# Reading a Nanobody Interface: Questions on a Thioredoxin-Domain Target

The target is a thioredoxin domain-containing protein from an unclassified Candidatus Saccharibacteria; the binder is a nanobody.

Target sequence: MADHTKGSENNKILLIEYGDYQCPSCSGAYPNVNTLMEEYGDDVTLVFRNFPLTAIHPNARAAAAVAEAAGLQGKFWEMHDKLYVSQNDWSGLDASKRTTVFNSYAQDLGLDMDKFNADVAGKEAGQKINFDMALGKSVDVAATPTFFLNGKKLDDATSSAIVQGDLTAIKAQLDELIKK

Starting binder sequence: QVQLVESGGGSVQAGGSLRLSCAASGQTSSIGDMGWFRQAPGKEREGVAALTSSGGFTYYADSVKGRFTVSLDNAKNTVYLQMNSLKPEDTALYYCAALNRKGVLTPLPSLYDYWGQGTQVTVSA

Backbone model:
């Protein structure tokens, strides 16, 4: 299963995020991860992997499928962005209303809607989500967001600071890795 | 220290098969994920396949998916790359690499800590 990456593919620093589009902490981290990638994208490759917490977030898996389906038309990151930016608009909706909202996002992105609707329910999106969840579980992901830096899980303090917009600790770690 | 030794390279006609082996020795308890990379003349090194130390998760580059299979023999600390339906564009120096972290599953060569010397694969038209 191909990963969704941002930043140069030749970078020697890898930041992996396991995320849930319905998770408030993930929405909180989203703009701060973007700021980090704007500054560090020439040195750091970001990978996003799905980890929908379906027991507590009833729309999370549907949102993940929407992002993956958009990815099959080359618009993963645009849909990823839209889902987090607009989280409050869809998070509390029932299934029929959230589907209407998600379709409006796909239309705004100019997607082929017949293909999009087929892919949202399709095998490829489901398999990618299941693959990401199983891989996350195998490395003890239990909550979102969970970050790994070059394969090592970030400590709770650094992760919480990213959620809150204090990038001091993560930048110090990145700067140290870049100098090596 | 970890040493990786590739074997099984050679020349084959298009449509043929080869099986590469990578034997790990030394401080093998520090090895997590393992992968196969290749470098064709004039090109940068690229990821071909990777797997976690358990062998439960695999990655394949799009160009080899369905044709190549990576597998692991934990008892022998040996990784294999079965290459079927070989094409002239598969011609390259093939490298085995190992990462000292588990569950990363990355095609990025810069993340890998240990590298073999490489084994040549040549596919004639």
């Amino acid at each position: 299963m191909a990963d969704h990456t941002k930043g140069s593919e030749n970078n020697k620093i890898l930041l992996i995020e396991y995320g849930d589009y319905q998770c408030p902490s993930c929405s909180g981290a989203y703009p701060n991860v973007n700021t980090l990638m704007e500054e560090y994208g020439d040195d750091v490759t970001l990978v996003f992997r799905n980890f929908p917490l379906t027991a507590i977030h009833p729309n999370a898996r549907a949102a993940a499928a929407v992002a993956e389906a958009a990815g099959l038309q080359g618009k993963f990151w645009e849909m990823h962005d839209k889902l987090y930016v607009s989280q409050n608009d869809w998070s509390g909706l029932d299934a029929s209303k959230r589907t209407t909202v998600f379709n409006s996002y796909a239309q705004d992105l100019g997607l082929d809607m017949d293909k999009f609707n087929a892919d949202v329910a399709g095998k490829e999106a489901g398999q990618k989500i299941n693959f990401d969840m199983a891989l996350g579980k195998s490395v003890d992901v239990a909550a979102t967001p969970t970050f790994f830096l070059n394969g090592k899980k970030l400590d709770d303090a650094t992760s919480s600071a990213i959620v809150q917009g204090d990038l001091t600790a993560i930048k110090a770690q990145l700067d140290e890795l870049i100098k090596k | 220290q970890v040493q990786l030794v590739e074997s099984g390279g050679g020349s084959v006609q298009a449509g043929g098969s080869l099986r590469l082996s990578c034997a790990a020795s030394g401080q093998t308890s520090s090895i997590g994920d393992m992968g196969w990379f290749r470098q064709a003349p004039g090109k940068e090194r690229e990821g071909v396949a990777a797997l976690t130390s358990s062998g439960g998760f695999t990655y394949y580059a799009d160009s080899v998916k369905g044709r190549f299979t990576v597998s692991l023999d934990n008892a022998k600390n040996t990784v294999y790359l079965q290459m079927n339906s070989l094409k002239p564009e598969d011609t390259a120096l093939y490298y085995c690499a190992a990462l000292n972290r588990k569950g990363v599953l990355t095609p990025l060569p810069s993340l890998y800590d240990y590298w073999g010397q490489g084994t040549q694969v040549t596919v004639s038209a």

Residues are numbered sequentially along each chain, not by an antibody scheme. Nobody has made or tested any binder described here: the structures and the effects on binding are all computed.

The target site combines several surfaces. A helix offers Phe131, Ala134, Leu135 and Ser138, largely nonpolar. Strands contribute Leu14, Thr45 and Arg49. Around them lie the chain start at Met1, a polar loop from Ser8 to Lys12, and another loop at Asn150 to Lys152.

In the starting binder, Phe57 in CDR2 rests against the helix. CDR3 supplies most of the rest: Arg101 lies along Gly151 and Lys152, Leu105 meets Phe131 and Leu135, and Leu108 and Leu111 cover other parts of the site. Glu44, in the framework, hydrogen-bonds to target Asn10.

Each trial alters the parent, meaning the best design so far. A replacement that improves the prediction joins the parent; otherwise the parent stays.

## Trial 1: V104L

Q: Binder Val104, in CDR3, makes a backbone hydrogen bond to target Arg49. What happens when leucine takes its place?

A: The replacement is predicted to be severely damaging, and the parent stays. Leu104 has no reliably placed contacts. Leucine is only slightly larger than valine, so perhaps there is little spare room here.

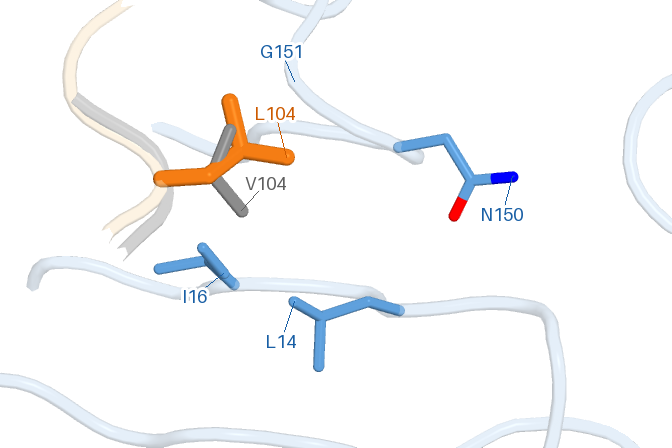
V104L in close-up, with the old side chain gray, the new one orange, and target residues Leu14, Ile16, Asn150 and Gly151 blue. In every panel, a dashed line is a polar contact in that particular model; the text counts only contacts that most of the models share.

## Trial 2: Y59L

Q: Binder Tyr59, in CDR2, only grazes target Met1. Does a leucine do more?

A: The replacement is predicted to be tolerated, with no real change, so the parent stays. Leu59 now rests against Ala2 and Asp3. Elsewhere, Tyr60 gains a backbone hydrogen bond with Met1, Lys65 a salt bridge with Glu124, and Val104 a contact with Gly151. These apparent gains bring no clear predicted benefit.

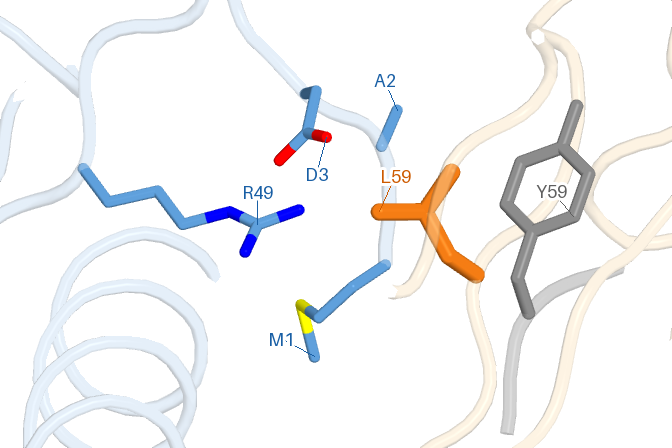
Y59L in close-up, with target residues Met1, Ala2, Asp3 and Arg49.

## Trial 3: R101N

Q: Binder Arg101 lies against target Gly151 and Lys152. Can the shorter asparagine serve?

A: By the model, this variant is far less likely to bind, and the parent stays. Asn101 keeps Gly151 but loses Lys152. The whole pose shifts, costing Glu44 its bond to Asn10, Thr106 its contact with Leu14, and Leu108 its contact with Glu9. A likely reason is asparagine's shorter reach.

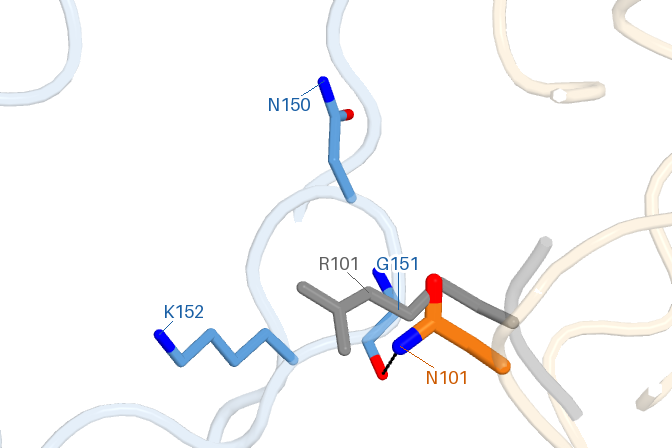
R101N in close-up, with target residues Asn150, Gly151 and Lys152.

## Trial 4: F57Y

Q: Binder Phe57 touches target Phe131, Ala134, Leu135 and Ser138. What does one added hydroxyl do?

A: It is predicted to impair binding greatly; the parent is unchanged. Tyr57 keeps the three nonpolar neighbors but loses Ser138, and Thr106 loses Leu14. The polar hydroxyl probably suits this mostly nonpolar patch poorly.

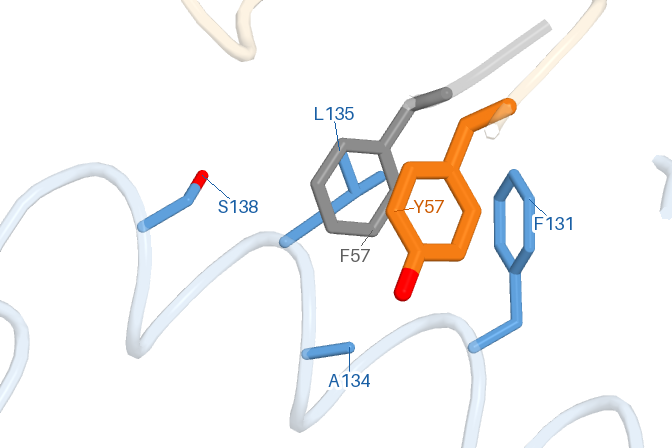
F57Y in close-up, with target residues Phe131, Ala134, Leu135 and Ser138.

## Trial 5: G103Y

Q: Binder Gly103 comes only marginally near target Arg49, Leu135 and Val139. Would a large aromatic side chain use that space?

A: The replacement is predicted to be damaging, so the parent stays. Tyr103 does gain contacts with Leu135, Ser138 and Val139, but Phe57 loses Ser138. The added bulk may crowd its surroundings.

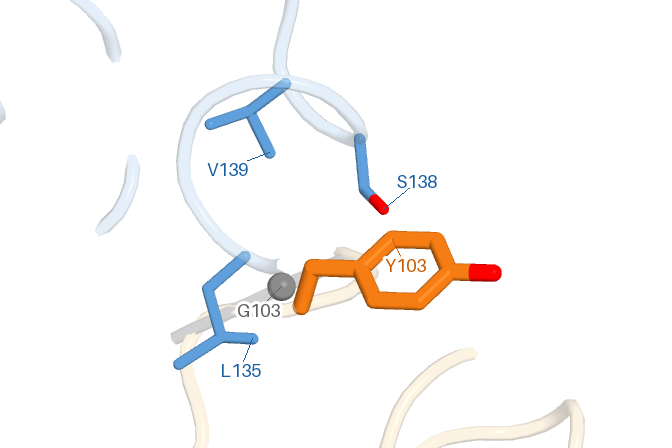
G103Y in close-up, with target residues Leu135, Ser138 and Val139.

## Trial 6: T106Y

Q: Binder Thr106 touches target Leu14. What follows from making it tyrosine?

A: The replacement is predicted to be advantageous, and it enters the parent. Tyr106 reaches Thr5, Leu14 and Val47. Leu108 trades Glu9 and Thr45 for Asn11, while the hydrogen bond from Ser110's side chain moves from the backbone of Asn11 to that of Lys12. The larger aromatic surface plausibly helps.

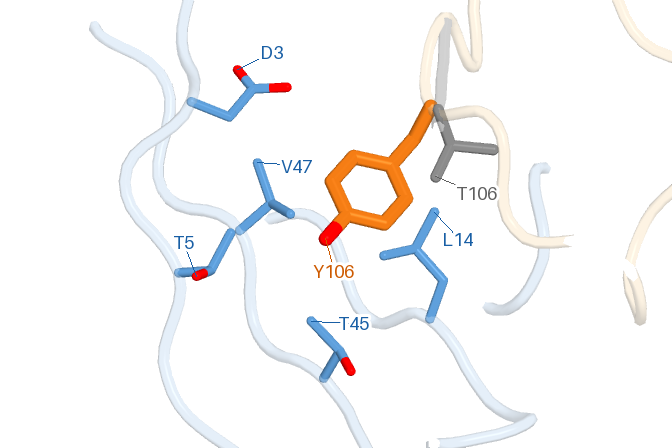
T106Y in close-up, with target residues Asp3, Thr5, Leu14, Thr45 and Val47.

## Trial 7: F57I

Q: With Tyr106 in the parent, binder Phe57 still meets target Phe131, Ala134, Leu135 and Ser138. Is a nonpolar but non-aromatic isoleucine enough?

A: This version is less likely to bind, by the model, and the parent stays. Ile57 keeps all but Ser138. Tyr106 gains Asp3, but Ser110 loses its hydrogen bond to Lys12. Isoleucine lacks the flat ring, which may matter against this helix.

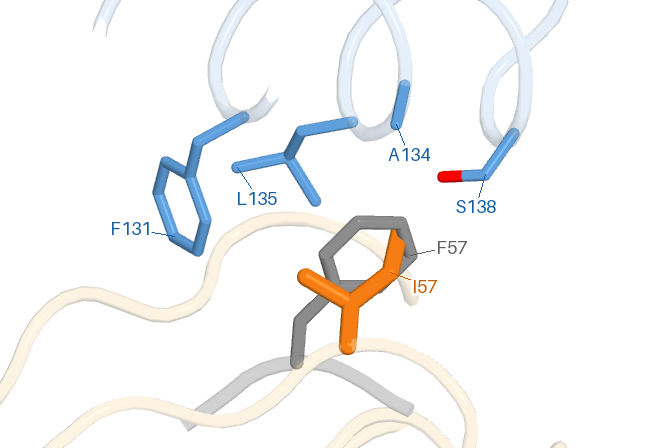
F57I in close-up, with target residues Phe131, Ala134, Leu135 and Ser138.

## Trial 8: R101N, G103S, L105I, S110R

Q: Four CDR3 residues change together. Arg101 hydrogen-bonds to the backbone of target Asn150 and touches Gly151; Gly103 lies loosely near Tyr18, Arg49, Leu135 and Val139; Leu105 bonds through its backbone to Arg49 and covers Phe131 and Leu135; Ser110 bonds to the backbone of Lys12 and rests on it. Does the set work?

A: Binding is predicted to suffer heavily, and the parent stays. None of the four new residues is placed with confidence. Arginine at 110 would bring positive charge near Lys12, a possible contributor, but the trial cannot divide the blame.

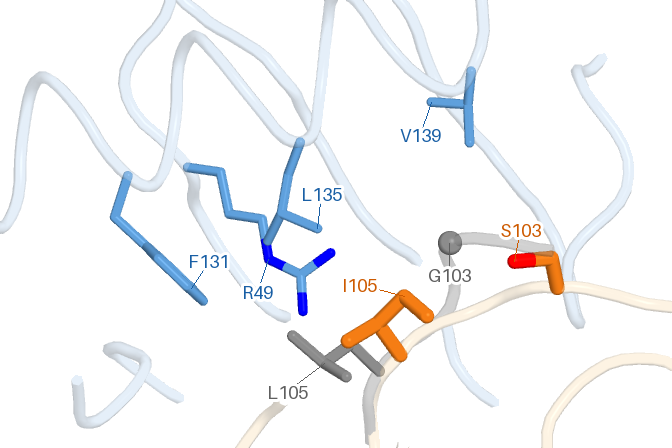
L105I and G103S in close-up, with target residues Arg49, Phe131, Leu135 and Val139.

## Trial 9: R101L, V104I, Y106T, S110G

Q: Arg101 and Ser110 have the same contacts as before this trial's changes, Val104 bonds through its backbone to target Arg49, and Tyr106 covers Thr5, Leu14 and Val47. What does this second foursome do?

A: The combination is predicted to be strongly damaging; the parent stays. Leu101 touches only Asn150. Ile104 keeps its backbone bond and adds Gly151, yet Thr106 and Gly110 have only marginal contacts. Leu108 swaps Asn11 for Glu9. Reduced contact at three positions may explain the loss, though no single replacement can be blamed.

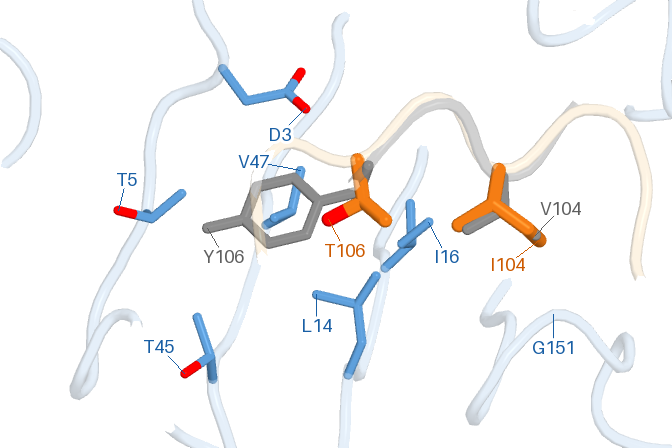
V104I and Y106T in close-up, with target residues Asp3, Thr5, Leu14, Ile16, Thr45, Val47 and Gly151.

## Trial 10: P107L

Q: Binder Pro107, in CDR3, has no lasting contact with the target. Can changing it to leucine matter?

A: The model finds this variant more likely to bind, so leucine joins the parent. Leu107 has no lasting target contact either, so contacts do not explain the gain. Proline restricts the backbone, and removing it may let the loop settle differently.

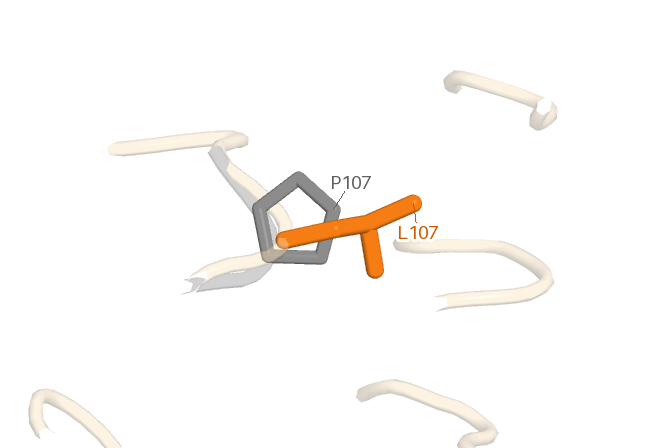
P107L in close-up, with no target residue close enough to be drawn.

## Trial 11: G103V, V104Y, Y106V, S110D

Q: Gly103 still sits loosely near target Tyr18, Arg49, Leu135 and Val139, Val104 bonds through its backbone to Arg49, Tyr106 covers Leu14 and Val47, and Ser110 bonds to the backbone of Lys12 and rests on it. Can all four change?

A: The set is predicted to impair binding severely, leaving the parent as it was. No new residue has a dependable position. Extra bulk at 103 and 104 may contribute, as single enlargements there were also unfavorable, but the effects remain entangled.

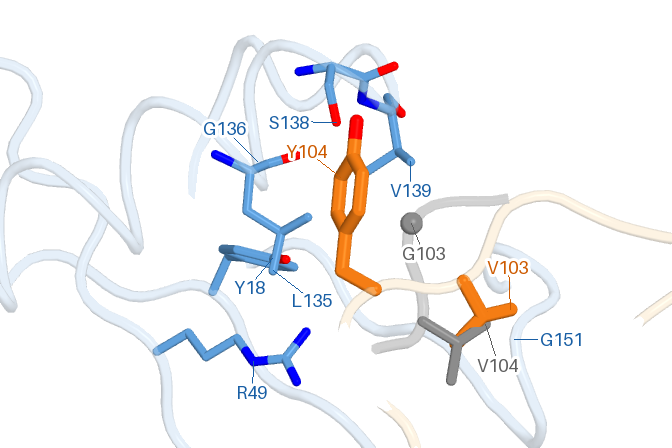
V104Y and G103V, laid onto the earlier design's pose, with target residues Tyr18, Arg49, Leu135, Gly136, Ser138, Val139 and Gly151.

## Trial 12: S110A

Q: Binder Ser110 hydrogen-bonds through its side chain to the backbone of target Lys12 and rests on that residue. How much is the bond worth?

A: Little, by this prediction: the replacement is tolerated with no clear change, and the parent stays. Ala110 keeps its contact with Lys12 without the bond. Perhaps a small side chain is sufficient here.

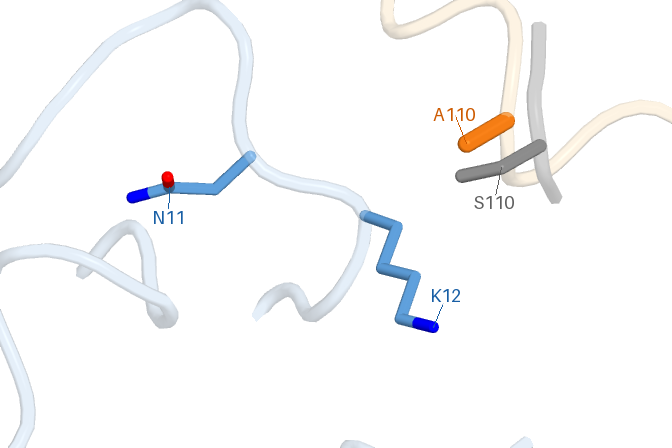
S110A in close-up, with target residues Asn11 and Lys12.

## Trial 13: Y59L, Y106T, P109K, S110A

Q: Tyr59 now rests on target Met1, Tyr106 on Leu14 and Val47, and Ser110 on Lys12 with its hydrogen bond; Pro109 has no lasting contact. What does changing all four achieve?

A: Together they are predicted to improve binding, and all four enter the parent. Leu59 meets Ala2 and Asp3, Thr106 keeps Leu14, and Ala110 keeps Lys12. Lys109 gains a hydrogen bond and contact with Asn10. Thr58 and Tyr60 gain backbone bonds with Met1. There are costs: Arg101 loses its bond to Asn150, Leu108 loses Lys12, and Glu46 sits near like-charged Glu9. The new polar link at 109 may help, but its share is not isolated.

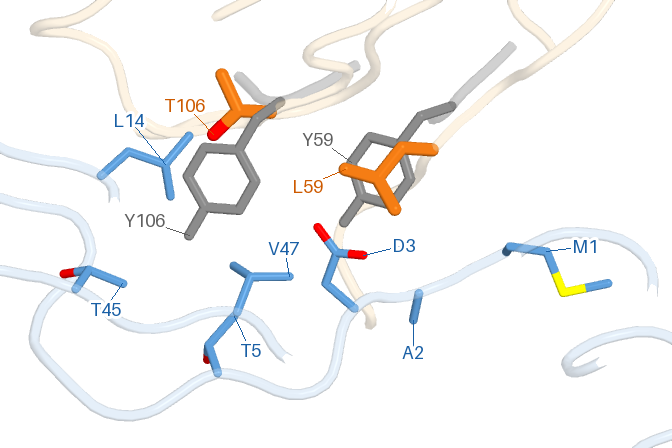
Y106T and Y59L in close-up, with target residues Met1, Ala2, Asp3, Thr5, Leu14, Thr45 and Val47.

## Trial 14: L108Y

Q: Binder Leu108 touches target Glu9, Leu14 and Thr45. Will tyrosine hold the same ground?

A: It holds the contacts, yet is predicted to be greatly damaging; the parent stays. Arg101 regains its bond to the backbone of Asn150, while Thr58 loses its bond with Met1. These contacts do not account for so large a drop.

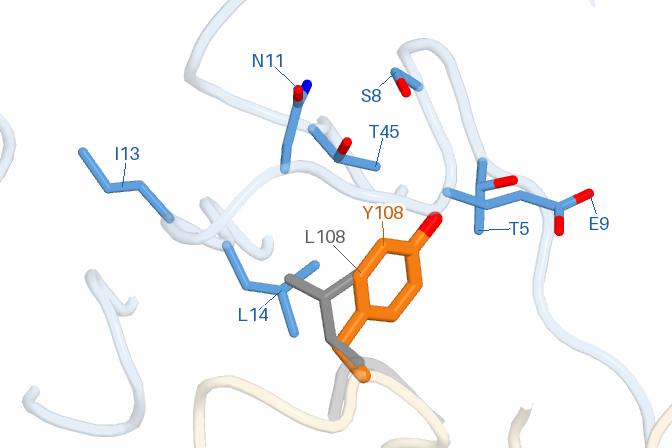
L108Y in close-up, with target residues Thr5, Ser8, Glu9, Asn11, Ile13, Leu14 and Thr45.

## Trial 15: L59V, R101N, L105S, L108R

Q: Leu59 rests on target Ala2 and Asp3, Arg101 on Gly151 and Lys152, and Leu108 on Glu9, Leu14 and Thr45. Leu105 covers Phe131 and Leu135 and bonds through its backbone to Arg49. What if all four change?

A: The variant is far less likely to bind, by the model, and the parent stays. None of the new residues is confidently placed. Polar serine is a doubtful match for the nonpolar surface beside 105, though the four effects cannot be separated.

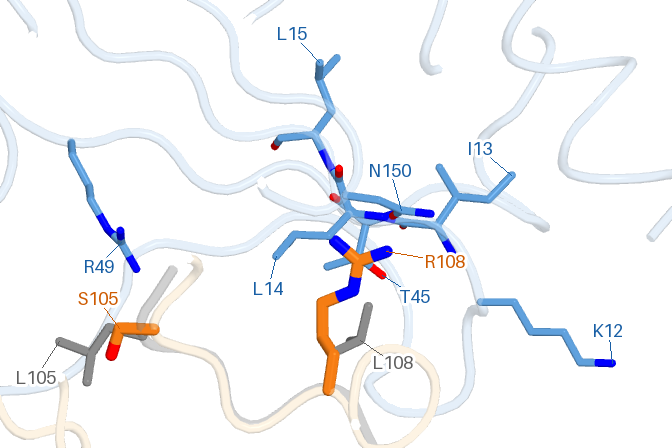
L108R and L105S, laid onto the earlier design's pose, with target residues Lys12, Ile13, Leu14, Leu15, Thr45, Arg49 and Asn150.

## Trial 16: K109R

Q: Binder Lys109 hydrogen-bonds to target Asn10 and rests against it. Does arginine do the same?

A: It does, and the predicted effect is neutral, so lysine stays in the parent. Arg109 keeps both contacts. Both side chains are long and positively charged, which probably makes them interchangeable here.

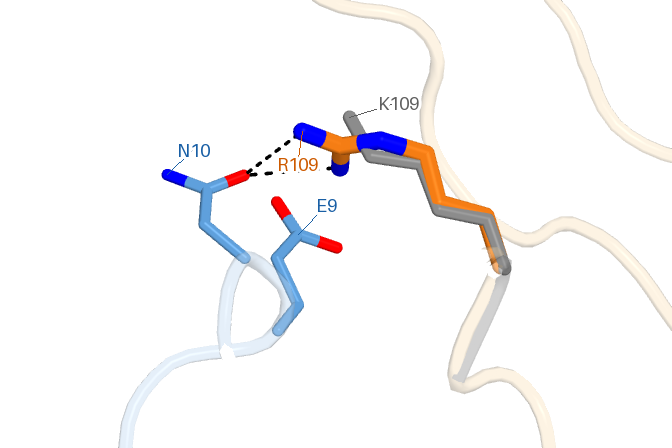
K109R in close-up, with target residues Glu9 and Asn10.

## The final design

The last parent is the overall best, predicted to bind far better than the start. It carries Y59L, P107L, P109K and S110A; position 106 is threonine again.

Final binder sequence: QVQLVESGGGSVQAGGSLRLSCAASGQTSSIGDMGWFRQAPGKEREGVAALTSSGGFTLYADSVKGRFTVSLDNAKNTVYLQMNSLKPEDTALYYCAALNRKGVLTLLKALYDYWGQGTQVTVSA

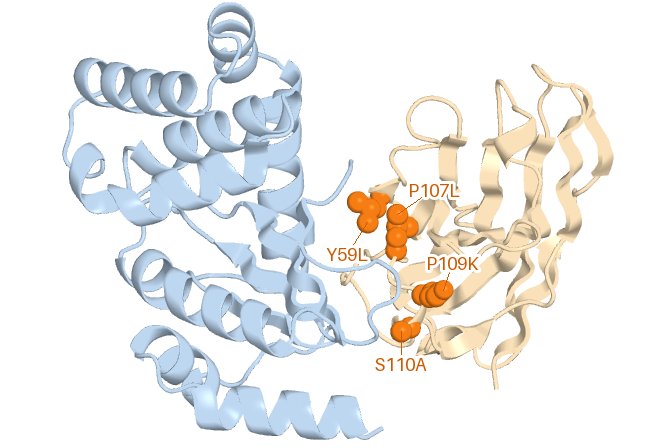
The whole final complex, with the target pale blue, the binder pale orange, and side chains that differ from the start shown as orange spheres.

## What this target wants from a binder

The predictions favor phenylalanine at 57, against the helix around Phe131 and Leu135: both an added hydroxyl and the loss of the ring hurt. They favor arginine at 101, beside Gly151 and Lys152; asparagine fails alone, and the other failures there came in groups.

Valine at 104 and glycine at 103 look best left small, since larger single replacements lose ground. Leucine is favored at 108 over tyrosine. Leucine at 105 suits its nonpolar neighbors, but its replacements were tried only in combinations.

Other positions are more forgiving. At 59, tyrosine and leucine score alike when exchanged alone. At 110, alanine can replace serine, while larger or charged choices remain unresolved. At 109, a long positive side chain can engage Asn10, although lysine's own benefit is unproven. Tyrosine at 106 helps in one setting, yet threonine belongs to the best combination. Leucine at 107 helps without touching the target.

The broad advice is to keep the nonpolar contacts, avoid crowding 103 and 104, and not equate more contacts with better predicted binding.